The target is pyridoxamine 5'-phosphate oxidase from Alphaproteobacteria.

Target sequence: MNDGAGDARTARQCSEGKPALDWAAPVSADRPDGDRFPWAAELDGLHAKVWERLARGVHDARAAARHPVLATISAAGPEARTVGLRRADRAAGEVEVHTDLGSDKVAELRADPRAALHVWDRKVQLQVRLRMKVEVLSGREVEERWRGIPQEGRLNYGGEPPPGTPIGHWRDHEATVARERFGVLLGRVEEIDAVVLGERPHRRALFRRADGWAGRWLAP

Starting nanobody, numbered sequentially rather than by an antibody scheme: QVQLVESGGGLVQAGDSLRLSCAASGRISDIFRVAWFRQAPGKEREFVAAIRWIGGSTYYADSVRGRFTISKDNAKNTVNLRMNSLKSEDTAIYYCAASGPFSTGSIDEPELFDYWGQGTQVTVSS

Predicted starting complex, target first:
Amino acid sequence: MNDGAGDARTARQCSEGKPALDWAAPVSADRPDGDRFPWAAELDGLHAKVWERLARGVHDARAAARHPVLATISAAGPEARTVGLRRADRAAGEVEVHTDLGSDKVAELRADPRAALHVWDRKVQLQVRLRMKVEVLSGREVEERWRGIPQEGRLNYGGEPPPGTPIGHWRDHEATVARERFGVLLGRVEEIDAVVLGERPHRRALFRRADGWAGRWLAP
Amino acid sequence: QVQLVESGGGLVQAGDSLRLSCAASGRISDIFRVAWFRQAPGKEREFVAAIRWIGGSTYYADSVRGRFTISKDNAKNTVNLRMNSLKSEDTAIYYCAASGPFSTGSIDEPELFDYWGQGTQVTVSS
């Protein structure tokens, strides 16, 4: 019976120091070379891990990469919101997000296609930032993606009034389906900035489309 | 930056086949889509078919679906439009168009396309 081993006292101290303890965890001494992140020993391995984690976000709703932050540019400055990752294609260097064409992010991207996608993957202690240009797809080009959306999921596209419209009460809107409101944000990745945290020293690398994703180490 | 040159137009009889070609040159890396549009006398320019440069997905106007085939020859940077079972209603000037990497609009709208060829006449006699 382990009821005295720090149940209440440990819980109180852990509530204050939980994040710092997670960040400060030492390298396990039971590994042959002490490397907790052997996939980041070389640039090629780190690059492959980035795409592995993005692909997991596409297939697993619980994965960190499923709900990345999309950063865009407006006249007022930087904008950011959580979006759903729907495709990650390493060979093409592309990612996709589905969206309502009536949303502010679409208007922003049509005016300025520069964007970033940010993922914090706590499970592998990996921060990923994609620098990209975004193409807004609509109409015939998105028909196959539309057909692949279950009927209930289509309620995300076509709400009235459109996303961002001022309303008098939070209930003053309806989820309606409008096929013409469905769009796809196709992100063409130009750079990947990856940071491995969780033990010291931290590792940071930059991969660029322009040099074939060969990569280089950066100071963290 | 991108130049497009159409070829293959001409006079044919209804029911015949014809093959149009669009040769792309210049900054090929700027091409994301290639489309064919056509304009008949007294009518607005209308969408015919399109292909994405990478991946090769194809799109067709309803009026040509099943009769026309768009394809890309990667070795020649050329997009082809094979037109079968031609009808008099297919008579038009056919334009090749290409969109850049971040053009705004739908693939069936002329406004999406930044680069245009000079056009090639297709005439289908009854």
């Amino acid at each position: 019976m382990n009821d005295g081993a720090g149940d209440a006292r440990t819980a109180r101290q852990c509530s204050e120091g939980k994040p710092a303890l997670d960040w400060a965890a030492p390298v396990s001494a039971d590994r042959p070379d002490g490397d907790r992140f052997p996939w980041a020993a070389e640039l090629d391995g780190l690059h492959a891990k980035v795409w592995e984690r993005l692909a997991r976000g596409v297939h697993d709703a619980r994965a960190a990469a499923r709900h990345p932050v999309l950063a865009t540019i407006s006249a007022a400055g930087p904008e950011a919101r959580t979006v759903g990752l729907r495709r990650a294609d390493r060979a093409a260097g592309e990612v996709e997000v589905h969206t309502d064409l009536g949303s502010d992010k679409v208007a922003e991207l049509r005016a300025d296609p520069r964007a970033a996608l940010h993922v914090w993957d706590r499970k592998v202690q990996l921060q990923v930032r994609l620098r990209m240009k975004v193409e807004v797809l609509s109409g015939r080009e998105v028909e196959e993606r539309w057909r692949g959306i279950p009927q209930e999921g289509r309620l995300n596209y076509g709400g009235e009034p459109p996303p961002g419209t001022p309303i008098g009460h939070w209930r003053d809107h309806e989820a309606t389906v409008a096929r013409e409101r469905f769009g796809v944000l196709l992100g063409r990745v130009e750079e990947i900035d990856a940071v491995v945290l969780g033990e010291r020293p931290h590792r940071r690398a930059l991969f660029r489309r322009a040099d074939g994703w060969a990569g280089r180490w950066l100071a963290p | 930056q991108v130049q497009l040159v159409e070829s293959g137009g001409g006079l044919v009889q209804a029911g015949d086949s014809l093959r149009l070609s669009c040769a792309a040159s210049g900054r090929i890396s700027d091409i994301f889509r290639v489309a064919w549009f056509r304009q008949a006398p007294g009518k607005e320019r209308e969408f015919v078919a399109a292909i994405r440069w990478i991946g090769g997905s194809t799109y067709y106007a309803d009026s040509v679906r099943g009769r026309f085939t768009i394809s890309k020859d990667n070795a020649k940077n050329t997009v082809n439009l094979r037109m079968n079972s031609l009808k008099s209603e297919d008579t038009a000037i056919y334009y090749c168009a290409a969109s850049g990497p971040f053009s705004t609009g739908s693939i069936d709208e002329p406004e999406l396309f930044d680069y245009w060829g000079q056009g090639t006449q297709v005439t289908v006699s009854s």

All structures and binding outcomes here are computed predictions, not experimental measurements.

## Mutant 1

Could mutating the binder's Arg52 to Ser and Ser106 to Ala cost it some of its predicted grip?

Result: Yes, the modelled grip loosens. The pair removes a positive charge from CDR2 and a hydroxyl from CDR3. Neither this mutant nor the starting design is placed reliably on the target, so contacts cannot explain the loss. The starting design remains the running best.

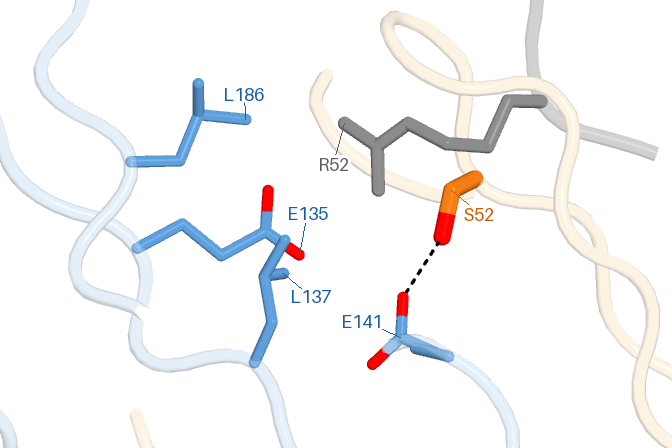
Arg52 to Ser, with the old side chain in gray, the new one in orange, and target Glu135, Leu137, Glu141 and Leu186 in blue. The close-ups each come from a single predicted structure, whose polar contacts are dashed; the text goes by what most predictions agree on, which may be fewer bonds.

## Mutant 2

Is the effect of Arg52 to Lys on predicted affinity positive, negative, or null?

Result: Negative, by prediction. Lysine keeps the charge but replaces arginine's broad guanidinium group with a compact amine, which suggests that charge alone is not enough here. The binding position is still uncertain, and Arg52 stays.

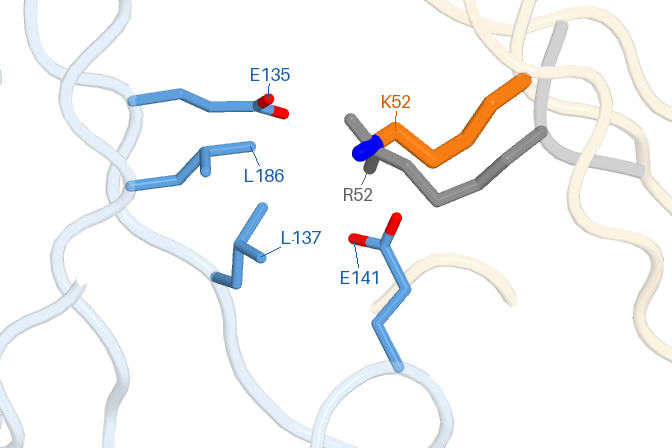
Arg52 to Lys, with target Glu135, Leu137, Glu141 and Leu186.

## Mutant 3

Does combining Arg52 to Met with Ile107 to Leu weaken or strengthen modelled binding?

Result: It weakens modelled binding. Methionine offers length without charge in CDR2, while leucine shifts a hydrophobic branch in CDR3. With no dependable pose and two simultaneous changes, the cause is unresolved. Neither is kept.

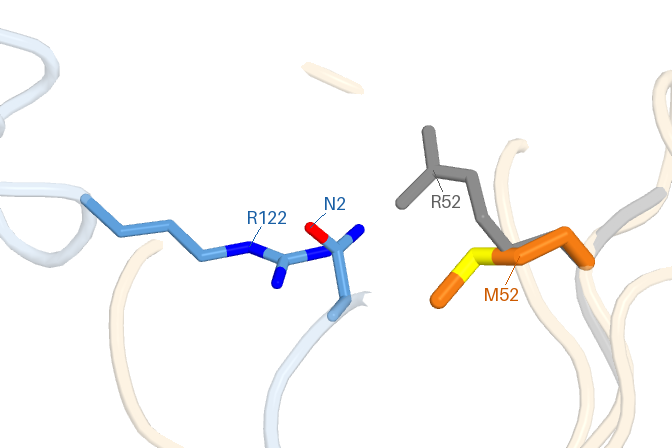
Arg52 to Met, with the old binder laid onto the new pose and target Asn2 and Arg122 drawn.

## Mutant 4

Tighter or looser predicted binding after Phe102 to Tyr and Thr104 to Ser?

Result: Tighter, in the model. The binder now takes a well-defined position. In CDR3, Tyr102 rests against target Pro113 and the strand residues Lys133 and Val134, while Ser104 just grazes target Arg110.

Tyrosine adds a hydroxyl to the ring, which may suit this partly polar surface, and serine drops a methyl group. Their contributions cannot be separated, and both enter the running best.

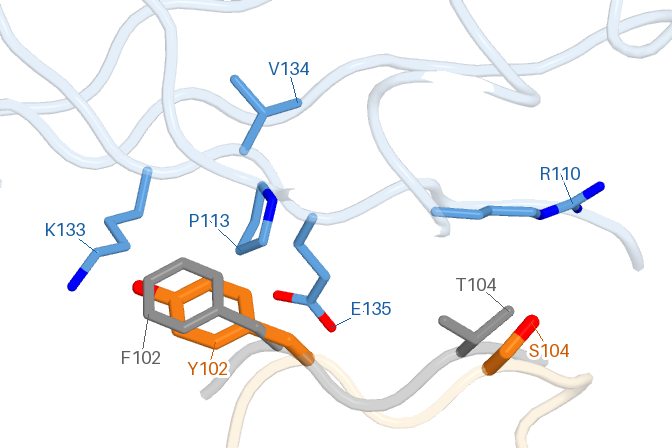
Phe102 to Tyr and Thr104 to Ser, with target Arg110, Pro113, Lys133, Val134 and Glu135.

## Mutant 5

Could Arg52 to Lys and Tyr59 to Lys loosen the binder's modelled hold?

Result: Yes, the predicted hold is far looser. Before these CDR2 mutations, Arg52 forms salt bridges with target Glu135 and Glu141, and Tyr59 lies against target Arg140 and Glu141. Afterwards, no reliable pose emerges. Lysine may span two carboxylates less well than arginine, and at position 59 it trades a ring for a charge that target Arg140 could repel. Both mutations are dropped.

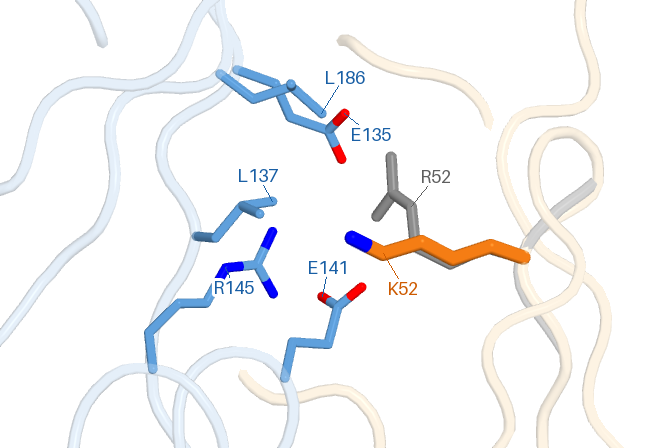
Arg52 to Lys, with the mutant laid onto the earlier design's pose beside target Glu135, Leu137, Glu141, Arg145 and Leu186.

## Mutant 6

Do Tyr59 to Trp and Asp114 to Asn have a positive, negative, or null effect on computed affinity?

Result: Negative; computed affinity falls. One mutation enlarges the ring that meets target Arg140 and Glu141. The other neutralizes a CDR3 residue that has no lasting contact with the target. The mutant's placement is uncertain, so contacts cannot say which is responsible. The running best is unchanged.

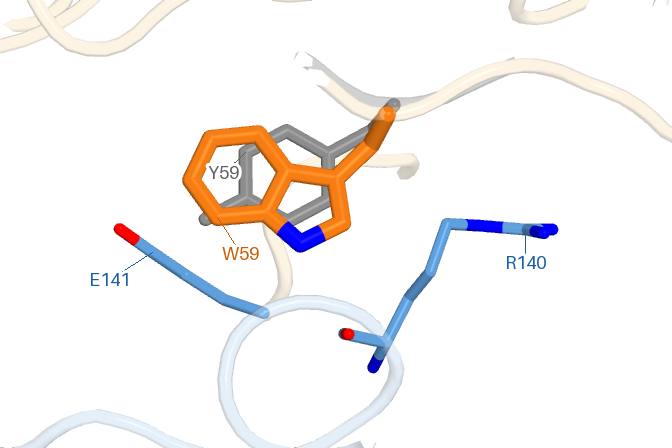
Tyr59 to Trp, with target Arg140 and Glu141.

## Mutant 7

Are Phe32 to Arg and Ile107 to Ser expected to weaken or strengthen binding?

Result: They weaken predicted binding. In the running best, Phe32 of CDR1 leans on target Glu135, and Ile107 sits against target Arg140 and Glu141. The mutant has no clear pose. Losing hydrophobic cover for the carbon stretches of these charged side chains is a plausible cause, though neither mutation is isolated. Both are discarded.

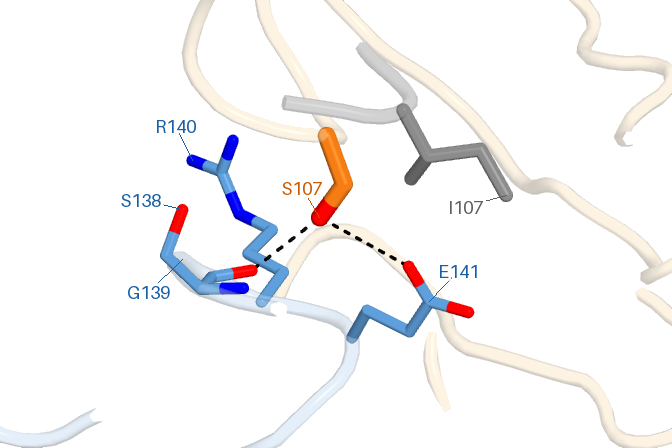
Ile107 to Ser, with target Ser138, Gly139, Arg140 and Glu141.

## Mutant 8

Tighter or looser modelled binding after Ile28 to Thr and Gly100 to Leu?

Result: Much tighter, by prediction. Yet neither position 28 in CDR1 nor position 100 in CDR3 touches the target consistently, before or after. Elsewhere, binder Tyr102 gains a backbone hydrogen bond to target Glu135, binder Arg52 loses its salt bridge to that glutamate, and binder Asp108 stops packing against target Arg140.

These contacts do not readily explain so large a gain. Replacing a flexible glycine may steady CDR3, but Thr28 could matter too. Both join the running best.

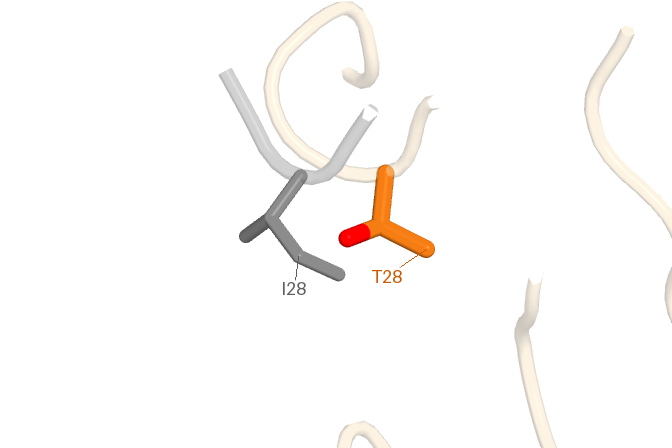
Ile28 to Thr, with no target residue close enough to be drawn.

## Mutant 9

Could Ser103 to Gly and Asp108 to Glu cost the binder some predicted grip?

Result: No, the modelled grip stays about as before. In CDR3, position 103 only brushes target Glu135, whether serine or glycine. The longer Glu108 keeps the salt bridge to target Arg140, adding packing and a hydrogen bond to that residue's backbone. The extra contacts bring no evident net benefit, and neither mutation is carried forward.

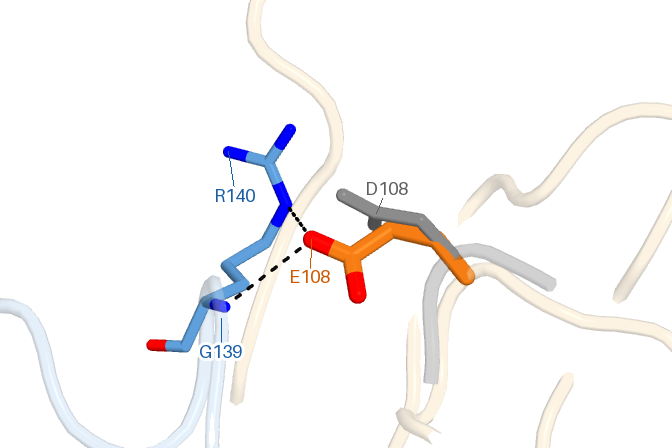
Asp108 to Glu, with target Gly139 and Arg140.

## Mutant 10

Is the predicted effect of Phe32 to Gly with Asp108 to Glu positive, negative, or null?

Result: Negative for predicted affinity. Phe32 lies against target Glu135 and Leu186, contacts that glycine cannot keep. Glu108 retains the salt bridge to target Arg140 and packs against it.

The interface also shifts. Binder Tyr102 leaves target Pro113 and Val134 and meets Arg188, binder Arg52 regains its bridge to target Glu135, and binder Ser104 hydrogen-bonds to the backbone of target Val136. The missing ring is the likelier cause, since mutant 9 tolerates Glu108, but neither mutation is tested alone. Neither is kept.

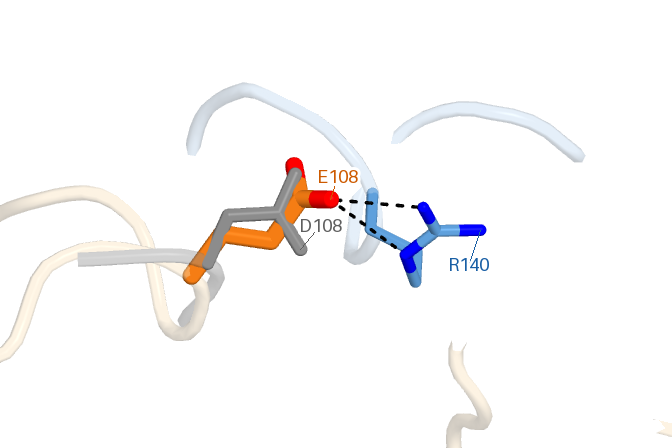
Asp108 to Glu, with target Arg140.

## Mutant 11

Does pairing Arg52 to Phe with Tyr59 to Phe weaken or strengthen computed binding?

Result: It weakens computed binding greatly. In the running best, Arg52 lies near the like-charged target Arg145, and Tyr59 contacts target Arg140 and Glu141. Removing that repulsion might seem helpful, yet the mutant finds no trustworthy pose. Arginine may be worth more near the target's glutamates than it costs, or the tyrosine hydroxyl may matter. The running best stands.

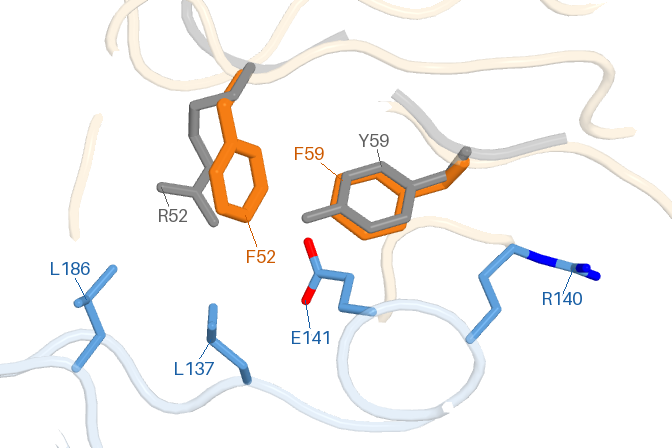
Arg52 to Phe and Tyr59 to Phe, with target Leu137, Arg140, Glu141 and Leu186.

## Mutant 12

Tighter or looser predicted binding after Arg33 to Met?

Result: Far looser, in the model. Arg33 in CDR1 forms salt bridges with target Glu135 and Glu141 and also packs against the latter. Methionine can pack but cannot pair with either charge, and the binder's position becomes uncertain. This single mutation points to the bridges as an anchor, and Arg33 stays.

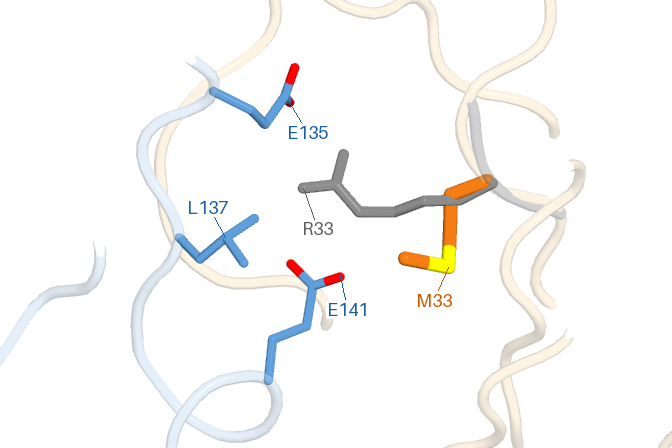
Arg33 to Met, with the mutant laid onto the earlier design's pose beside target Glu135, Leu137 and Glu141.

## Mutant 13

Could Tyr102 to Asp and Ser104 to Lys reduce the binder's expected grip?

Result: Yes, the predicted grip slackens. Tyr102 spreads across target Pro113, Lys133, Val134 and Glu135. Of its contacts, Asp102 keeps only Pro113 and the backbone hydrogen bond to Glu135. It gains a salt bridge to target Arg188 but brings negative charge close to Glu135.

Lys104 meets target Arg110 more fully than serine does, and binder Phe32 and Pro101 now touch target Arg188. These gains apparently fail to offset the lost ring or the neighbouring like charges. Both mutations are rejected.

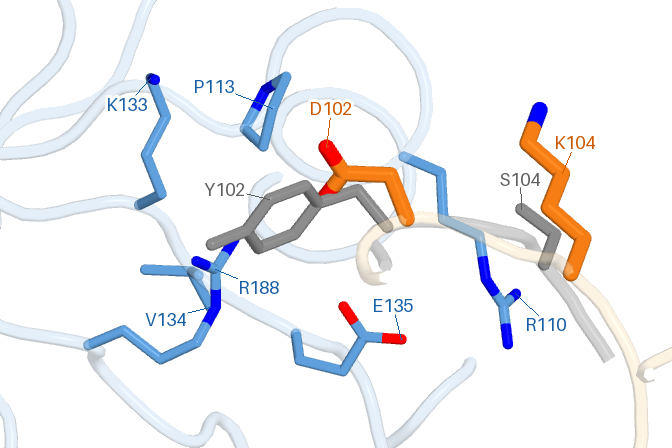
Tyr102 to Asp and Ser104 to Lys, with target Arg110, Pro113, Lys133, Val134, Glu135 and Arg188.

## Mutant 14

Is the effect of Tyr59 to Trp alone on modelled affinity positive, negative, or null?

Result: Positive; modelled affinity rises. Tryptophan rests on the same target residues as tyrosine, Arg140 and Glu141, and its broader ring probably covers them better. Trp59 enters the running best.

Mutant 6 carries this same mutation, but alongside Asn114 and without Thr28 and Leu100. Either difference could account for its opposite outcome.

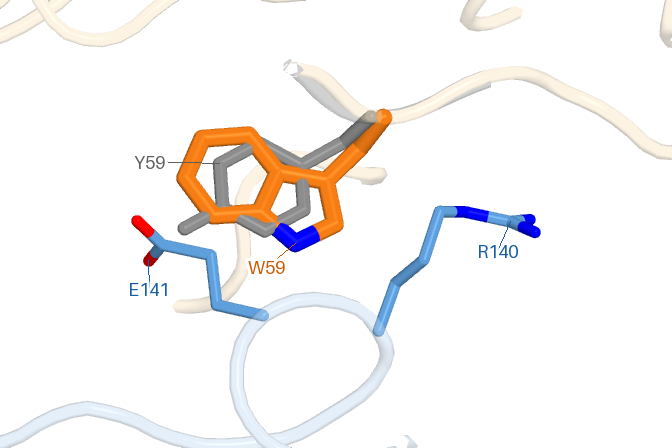
Tyr59 to Trp, beside target Arg140 and Glu141.

## Mutant 15

Does Phe32 to Arg weaken or strengthen predicted binding?

Result: It weakens predicted binding sharply. The ring's contact with target Glu135 disappears, and the new arginine sits near the positively charged target Arg188. Binder Arg52 recovers its salt bridge to Glu135, evidently too little to compensate. Lost packing would fit every replacement tried at position 32, and repulsion probably adds to the cost here. Phe32 stays.

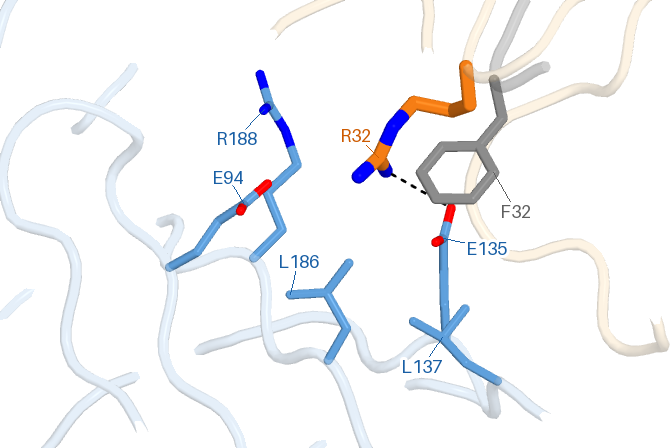
Phe32 to Arg, with target Glu94, Glu135, Leu137, Leu186 and Arg188.

## Mutant 16

Tighter or looser computed binding after Arg33 to Asn?

Result: Much looser, by prediction. Asparagine is polar but short and neutral, so it cannot reproduce arginine's salt bridges to target Glu135 and Glu141, and the pose is no longer well defined. Together with the methionine result, this suggests that the position needs a positive charge on a long side chain. The mutation is dropped.

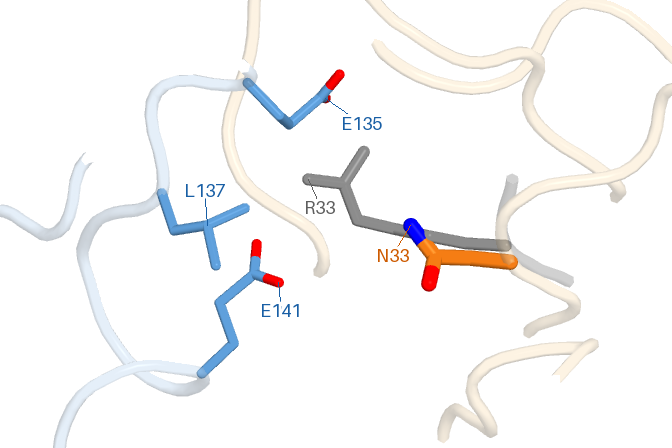
Arg33 to Asn, with target Glu135, Leu137 and Glu141.

## What this target wants

The overall best is mutant 14, which carries Ile28 to Thr, Tyr59 to Trp, Gly100 to Leu, Phe102 to Tyr and Thr104 to Ser. It is predicted to bind far better than the starting design, through a confidently modelled interface.

Final sequence: QVQLVESGGGLVQAGDSLRLSCAASGRTSDIFRVAWFRQAPGKEREFVAAIRWIGGSTWYADSVRGRFTISKDNAKNTVNLRMNSLKSEDTAIYYCAASLPYSSGSIDEPELFDYWGQGTQVTVSS

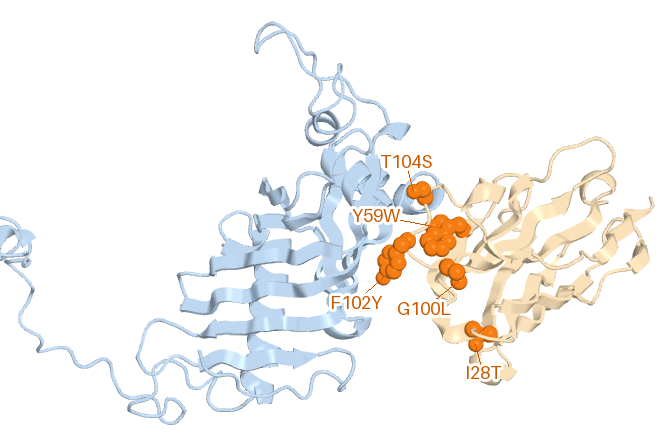
The whole final complex, with the target in pale blue, the binder in pale orange, and side chains that differ from the start as orange spheres.

The predictions favor arginines facing the target's two glutamates. Binder Arg33 bridges Glu135 and Glu141, while binder Arg52 pairs with Glu141. Target Arg140 is met by the binder's acidic Asp62 and Asp108, the ring of Phe47 and the backbone of Tyr60, although binder Arg65 leaves a like charge nearby. The framework positions among these are untested.

They also favor large packing surfaces: binder Trp59 and Ile107 over target Arg140 and Glu141, and binder Phe32 against target Glu135. Binder Tyr102 covers target Pro113 and the strand from Lys133 to Glu135, with small Ser104 alongside. Thr28 and Leu100 help as a pair without steady target contact.

The changes to avoid, on these predictions, are neutralizing Arg33, replacing Arg52 even with lysine, and trading the rings at positions 32, 59 or 102 for small or charged side chains. Single mutations support this for positions 32, 33 and 52, while the warnings for 59 and 102 rest on paired changes.